# Shaping a minibinder to a charged globin surface

The binder covers a largely helical surface on a globin domain-containing protein from Diploscapter pachys. Acidic and basic side chains crowd this surface, with nonpolar and aromatic ones among them. The 74-residue binder meets it with two helices and the loop between them.

Target sequence: MVSSVKIEWFVFSEEEKNLLRESWKMINTEKKAIGCGIYEMIFMQCPEIRRLFPKLILKGGKIDKKATEFSFQALRFVQVIETAIFSLDGLHSIDSILDNLGRRHGKLELNNKFRAYYWSTFLESSICIIRKELTQLRNYNDEKVDQLVMLYRELLRGIVSKIKASLMKYAANF

Starting binder: KKNKKRYKWLLFDFKSDLEEFIEDVEDFLEEWQNGELTEEEAKESQKHLIKKFKRLIKEAKIIKKFEKEIEKEK

Predicted structure:
């Protein structure tokens, strides 16, 4: 069966690209906070994902939010989003970066399985935090936020789908 | 109108969440067919799918509520 993971980028109009670029400029000053919020939500919604990040787990199962490693992981994910926004005129140019990220996560799976549905949680949590940040901006009304969230969802679906496809292929070869 | 725009947004979110749910079901079926899951891992996926399905039901109820509000505005 052809998987729903047919990996094609959404085709953004020039206006849609500019909406993404402009909104990102307004929220990207808080990249680390955005990334940390996303990871916190991921761990709350899907606690089993913590198994992938043993260095982040305190005795008793809580996340060590003060660990340098937590901030580093959180920032890295948001930087992927930023790279995609900077590459909107040629999104295929980042396909190799996303493939490399999937392969590196596949190596981590040697000790802890990265389940395919975890990516749905990553996507949902990212959308939730980005909506929160956009809603706090005083120059955007509800309709503009709705429009922007739709655009970020399509961009994030592309990012996550390509990383997920690479991870699943790489993990299956072990 | 404000409610008509919110209705459109709610329909888009529902469609997107439904598509993501279908993908999660397909992923679970593939993992199960390939013999990749322990009993515990299968239960984790089932719990995840049930949670998302309950969320879809809540979204549908909200959409129905907005349909009634739009009719009152006519």

All structures and outcomes here are model predictions, untested by experiment. Each round alters the working design, the best binder so far, and is compared with it. Changes always refer to binder residues.

## The first helix and the loop

Round 1. Binder E20 rests on target L123 and forms a salt bridge with R153, but lies near the like-charged E124. What does E20D do?

Result: Predicted affinity increases, and E20D enters the working design. D20 lies against target R157 and pairs with its charge. Binder R6 and W9 gain contacts around target D142 and E143, while binder K5 and K52 lose salt bridges. The shorter acid probably fits better beside R157, though the wider rearrangement may contribute.

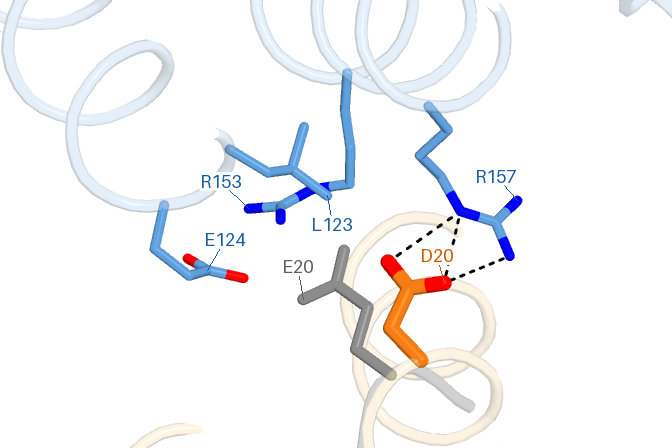
E20D near target L123, E124, R153 and R157, with the old side chain gray, the new one orange and target residues blue. These views use one predicted model apiece and draw its polar contacts as dashes; a bond that most other predictions lack is treated as absent in the text.

Round 2. Binder L37, in the loop, only grazes target K113 and R115. How does L37I compare?

Result: By the model, it is about as likely to bind, so L37 stays. I37 settles against target R115, apparently to little effect.

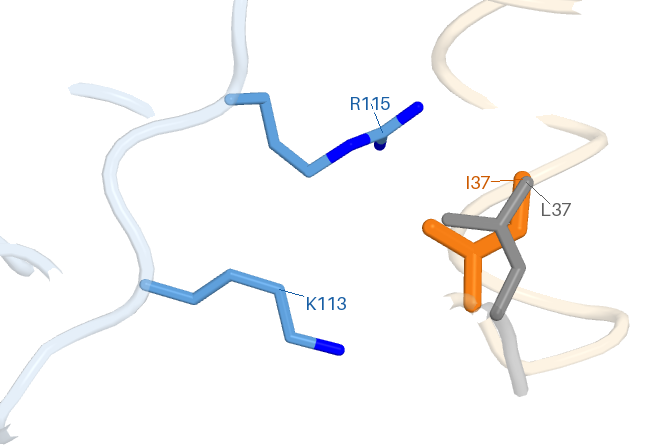
L37I with target K113 and R115.

Round 3. Binder D24 makes a hydrogen bond to target S120. What follows from lengthening it with D24E?

Result: The variant underperforms in silico and is dropped. E24 keeps the bond and reaches target Y117, but binder E31 loses its salt bridge to target R115. The extra length may unsettle the neighbouring contacts.

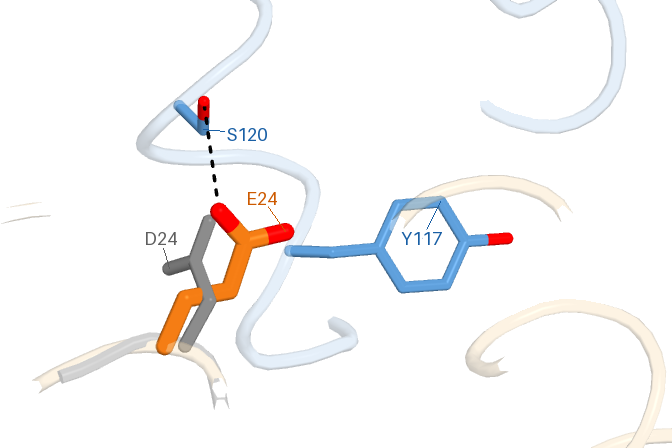
D24E with target Y117 and S120.

Round 4. Binder E36 meets target K113 through a backbone hydrogen bond. Does E36D alter the prediction?

Result: The two designs are level by the score, and E36 remains. The bond persists, as might be expected for one made through the backbone.

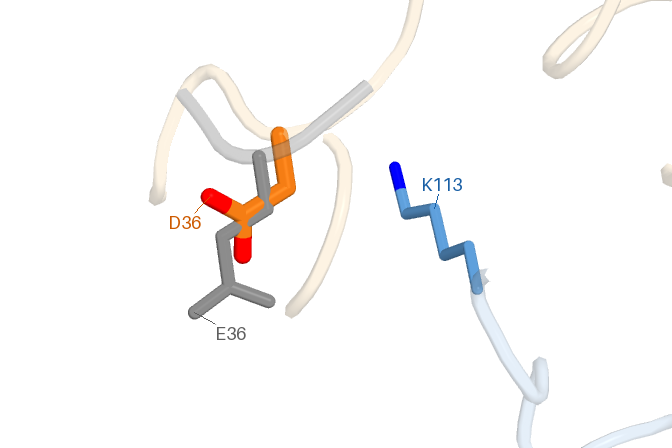
E36D beside target K113.

## The second helix

Round 5. Binder E40 has no lasting contact with the target. What is the effect of E40D?

Result: Predicted affinity holds steady, and the change is not kept. D40 also finds no partner, which probably explains the tie.

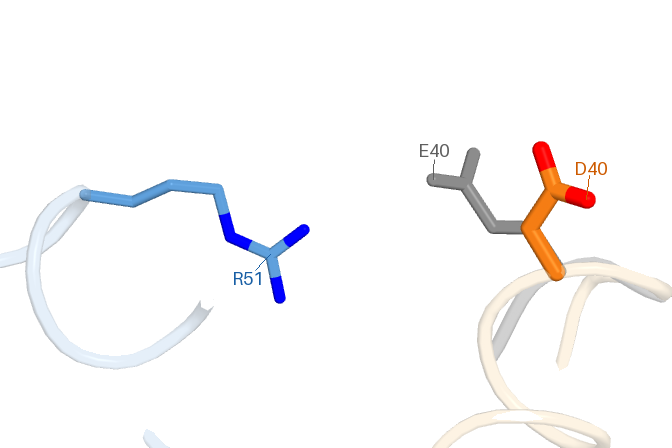
E40D with target R51.

Round 6. Binder E44 forms salt bridges with target R51 and R115 while pressing against the like-charged E48. How does E44W fare?

Result: It performs about equally in silico, so E44 stays. W44 lies against target E48 and R51. New packing and relief from repulsion may offset the lost salt bridges.

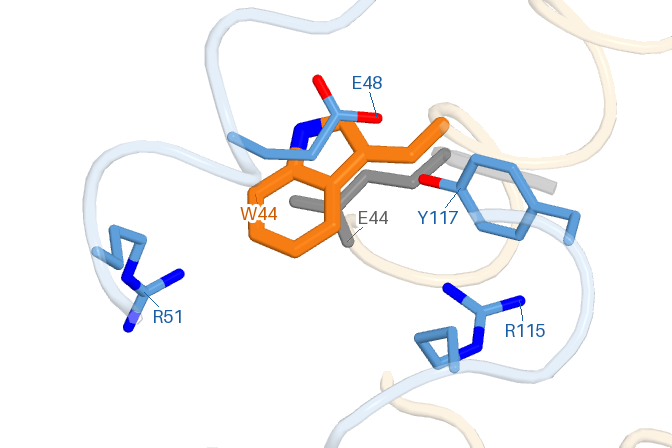
E44W among target E48, R51, R115 and Y117.

## Along the first helix

Round 7. Binder E19 pairs with target K6 and R157. What happens with the nonpolar change E19I?

Result: The design is less likely to bind, by the model, and is set aside. I19 scarcely reaches target R157, and binder S16 and D20 no longer lie against that arginine. Binder E23 also loses its salt bridge to target K164. The acid seems to help organize this basic patch.

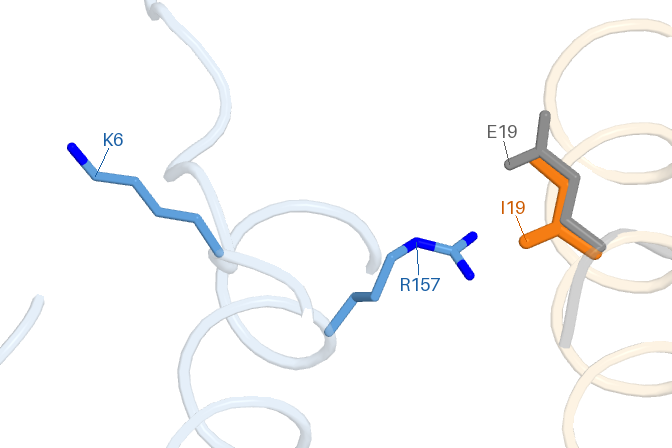
E19I with target K6 and R157.

Round 8. Binder S16 hydrogen-bonds to target E154 and nestles against R157. What does the bulkier S16W bring?

Result: Predicted affinity decreases, so S16 is retained. W16 spreads over target R153, E154 and R157, but the hydrogen bond disappears, and binder W9 loses its hold on target E143. A large ring may be too much for a site that suits a small polar group.

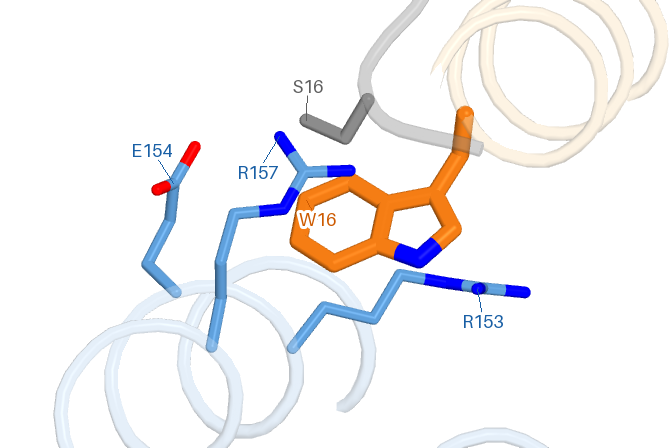
S16W with target R153, E154 and R157.

Round 9. Leucine generally suits helices better than isoleucine. How does E19L compare with E19 and its salt bridges to target K6 and R157?

Result: E19L is inferior by the score and is discarded. L19 only brushes target R157, and binder S16 again loses its packing there. Since both nonpolar replacements fare worse, the missing charge is the likelier cause.

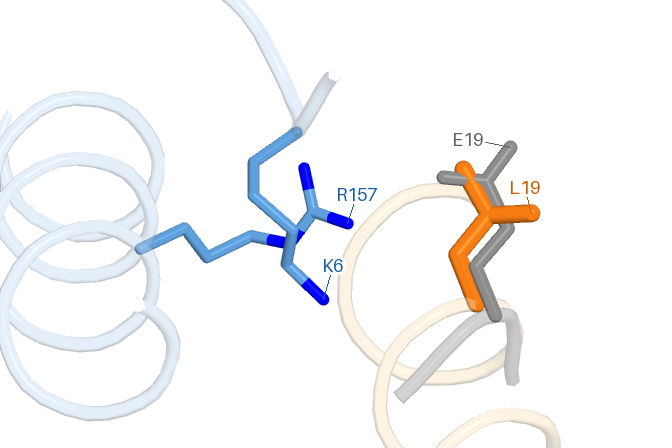
E19L with target K6 and R157.

Round 10. Binder E30 makes no consistent target contact. Does E30S matter?

Result: The model finds binding about equally likely, and E30 stays. S30 likewise remains unpartnered, suggesting that this position contributes little.

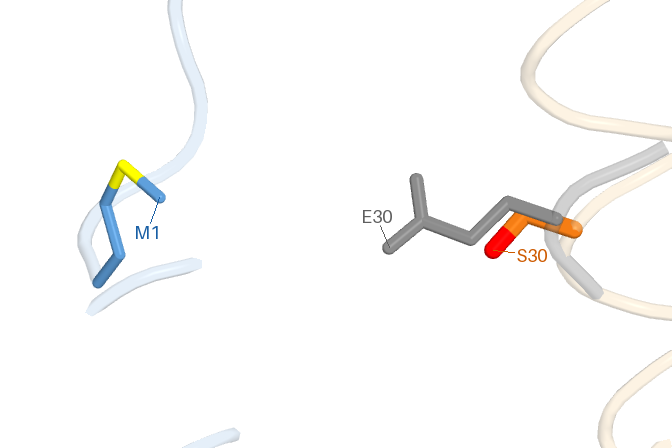
E30S with target M1.

Round 11. Binder W9 covers target E143, D146, Q147 and M150, with a hydrogen bond to E143. What comes of W9Y?

Result: Tyrosine outperforms tryptophan in silico, and W9Y joins the working design. Y9 still lies on target D146, Q147 and M150 but gives up the hydrogen bond to E143. The smaller ring may sit more comfortably, although the contacts alone do not explain the gain.

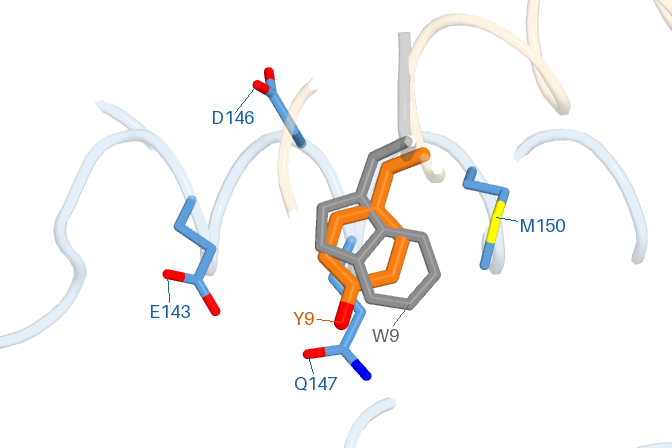
W9Y against target E143, D146, Q147 and M150.

Round 12. Binder R6 lies against target D142 and E143 and forms salt bridges with D142 and D146. Where does R6Q leave the design?

Result: Predicted affinity is essentially unchanged, and R6 is kept. Q6 touches target E143 and hydrogen-bonds to D146, so a neutral polar group appears able to stand in for the charge.

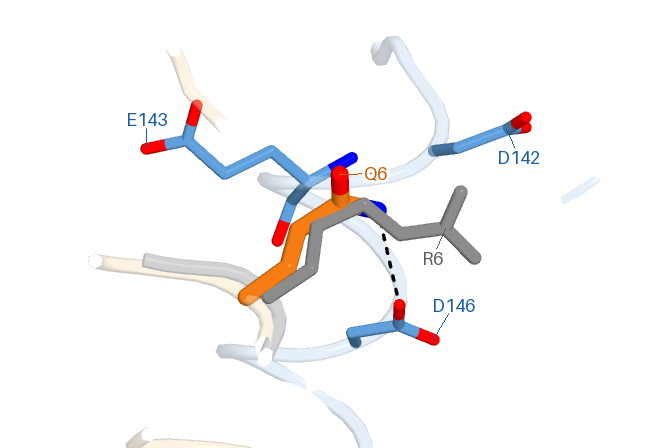
R6Q with target D142, E143 and D146.

## Across both helices and the loop

Round 13. Binder E26 hydrogen-bonds to target S4, while binder E44 sits against target E48 and pairs with R51 and R115. What does E26M/E44D do?

Result: The pair ties with the working design by the score and is not adopted. M26 just skims target M1. D44 loses the salt bridges yet stays near target E48, while binder D13 gains packing on target M150. As in round 6, the salt bridges at position 44 look dispensable.

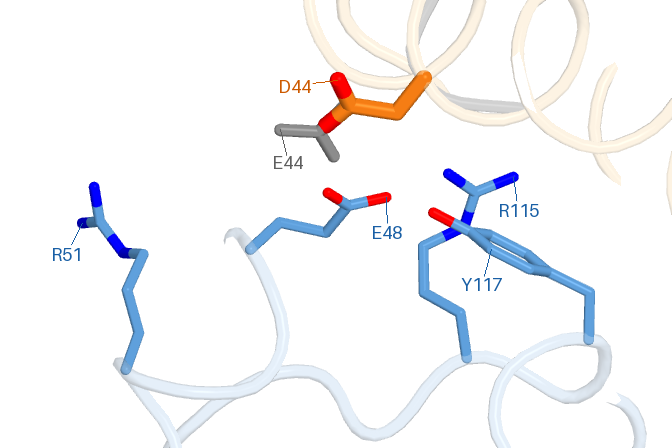
E44D among target E48, R51, R115 and Y117.

Round 14. Binder S16 now hydrogen-bonds to target E154 and R157, and binder D24 to target S120. How does S16E/D24E perform?

Result: Predicted affinity decreases sharply, and neither change is kept. E24 retains its bond. E16 pairs with target R157 but approaches the like-charged E154, and binder E19 loses its own salt bridge to R157. Binder L10 and F12 also lose packing. Crowding of acids is a plausible cause, but D24E was unfavorable alone, so the loss cannot be assigned wholly to S16E.

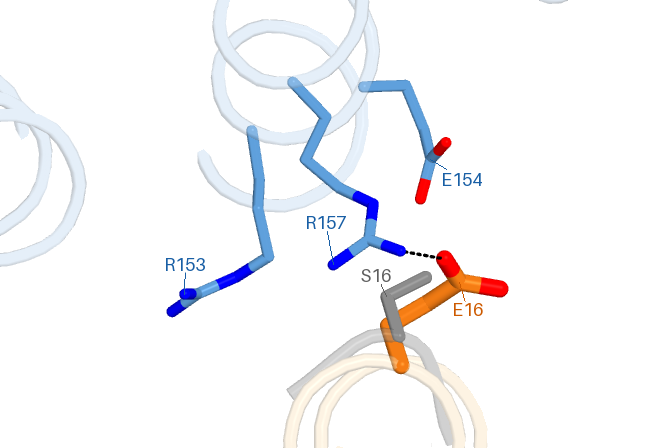
S16E with target R153, E154 and R157.

Round 15. Binder K2 lightly touches target E143, and binder D20 lies against target R157 in a salt bridge. What is the outcome of K2F/D20E?

Result: This combination underperforms in silico and is dropped. F2 finds no steady partner. E20 keeps the salt bridge but packs against target L123 instead of R157, and binder L10, F12 and D13 lose contacts. This agrees with the preference for aspartate in round 1, though K2F may share responsibility.

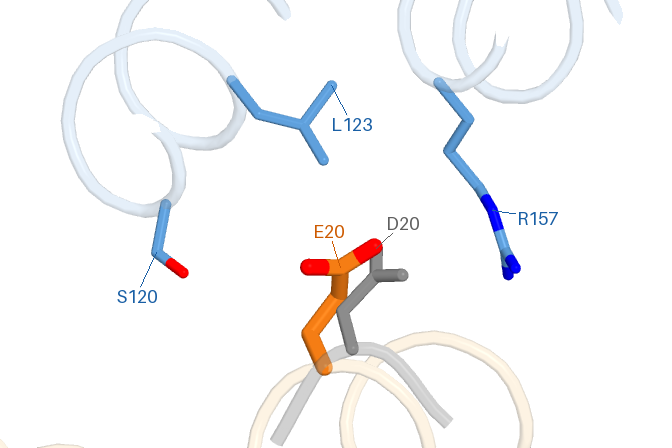
D20E with target S120, L123 and R157.

Round 16. Binder E41 packs and pairs with target K113 and makes a backbone hydrogen bond to R115. Binder K52 bonds to target S120 and pairs with E124. How does E41L/K52Y compare?

Result: By the model, the design is more likely to bind, and both changes are carried forward. L41 keeps the backbone bond and leans on target R115, while Y52 only grazes target S120. Binder D17 and D24 gain packing on target R153 and Y117, respectively. Closer packing may outweigh the lost salt bridges, but neither change is tested alone.

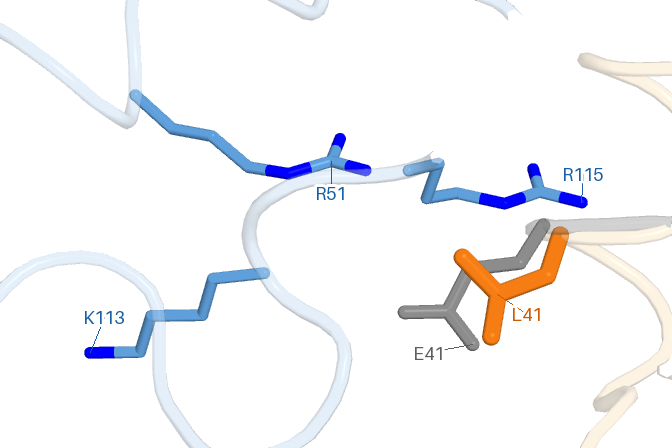
E41L with target R51, K113 and R115.

Round 17. Binder L10 rests on target D146, and binder F12 on target F10, M150 and E154. What follows from L10K/F12Y?

Result: Performance in silico is much the same, so the working design stands. K10 forms a salt bridge with target D146, and Y12 keeps the aromatic contacts. Binder Y9, D17 and D20 lose some packing, perhaps cancelling any benefit.

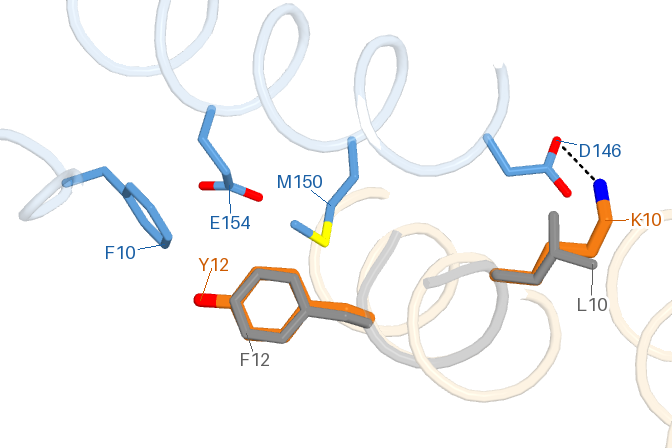
L10K/F12Y with target F10, D146, M150 and E154.

Round 18. Binder E36 now has no stable target contact. What does reversing its charge with E36R do?

Result: Predicted affinity stays about where it was, and E36 remains. R36 makes no lasting contact either. Together with round 4, this suggests that the side chain here matters little.

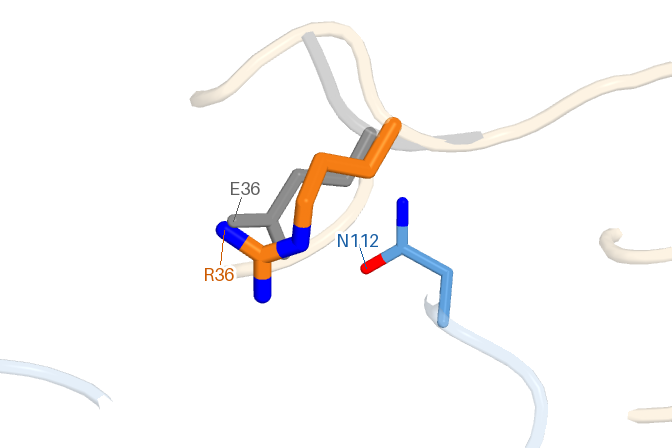
E36R with target N112.

## What this surface asks of a binder

The best design comes from round 16 and carries W9Y/E20D/E41L/K52Y. It is far superior to the starting binder by the score, and its interface is predicted with confidence.

Final binder: KKNKKRYKYLLFDFKSDLEDFIEDVEDFLEEWQNGELTEELAKESQKHLIKYFKRLIKEAKIIKKFEKEIEKEK

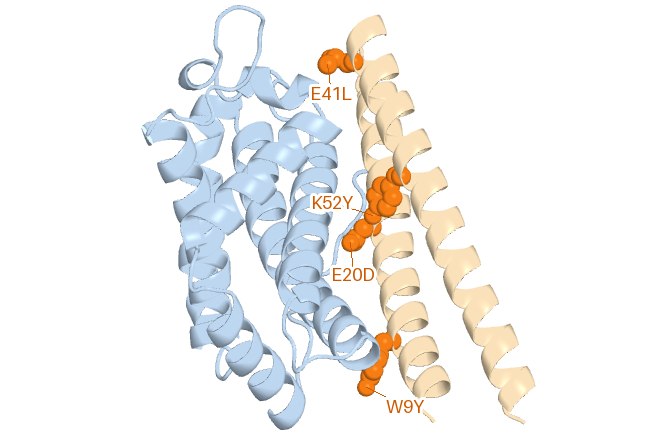
The final complex, with the target pale blue, the binder pale orange and side chains that differ from the start as orange spheres.

The predictions favor a first helix that lays aromatic rings over target M150, with tyrosine preferred to tryptophan at binder position 9 and phenylalanine or tyrosine at 12. Further along, binder acids at 13, 17, 19, 20, 23, 27 and 31 meet target R153, R157, K164 and R115. Length matters as well as charge: aspartate is favored over glutamate at binder positions 20 and 24, and a small polar serine suits position 16.

On the second helix, the model favors L41 and Y52 as a pair. Binder S45, H48 and R55 engage target R115, Y117 and E124, although their importance is untested. Binder positions 6, 30, 36, 37, 40 and 44 tolerate the replacements tried.

The predictions argue against nonpolar residues at binder position 19, a bulky ring at 16 and longer acids at 20 or 24. Another acid at 16, beside target E154, is also suspect, even though it forms a salt bridge of its own.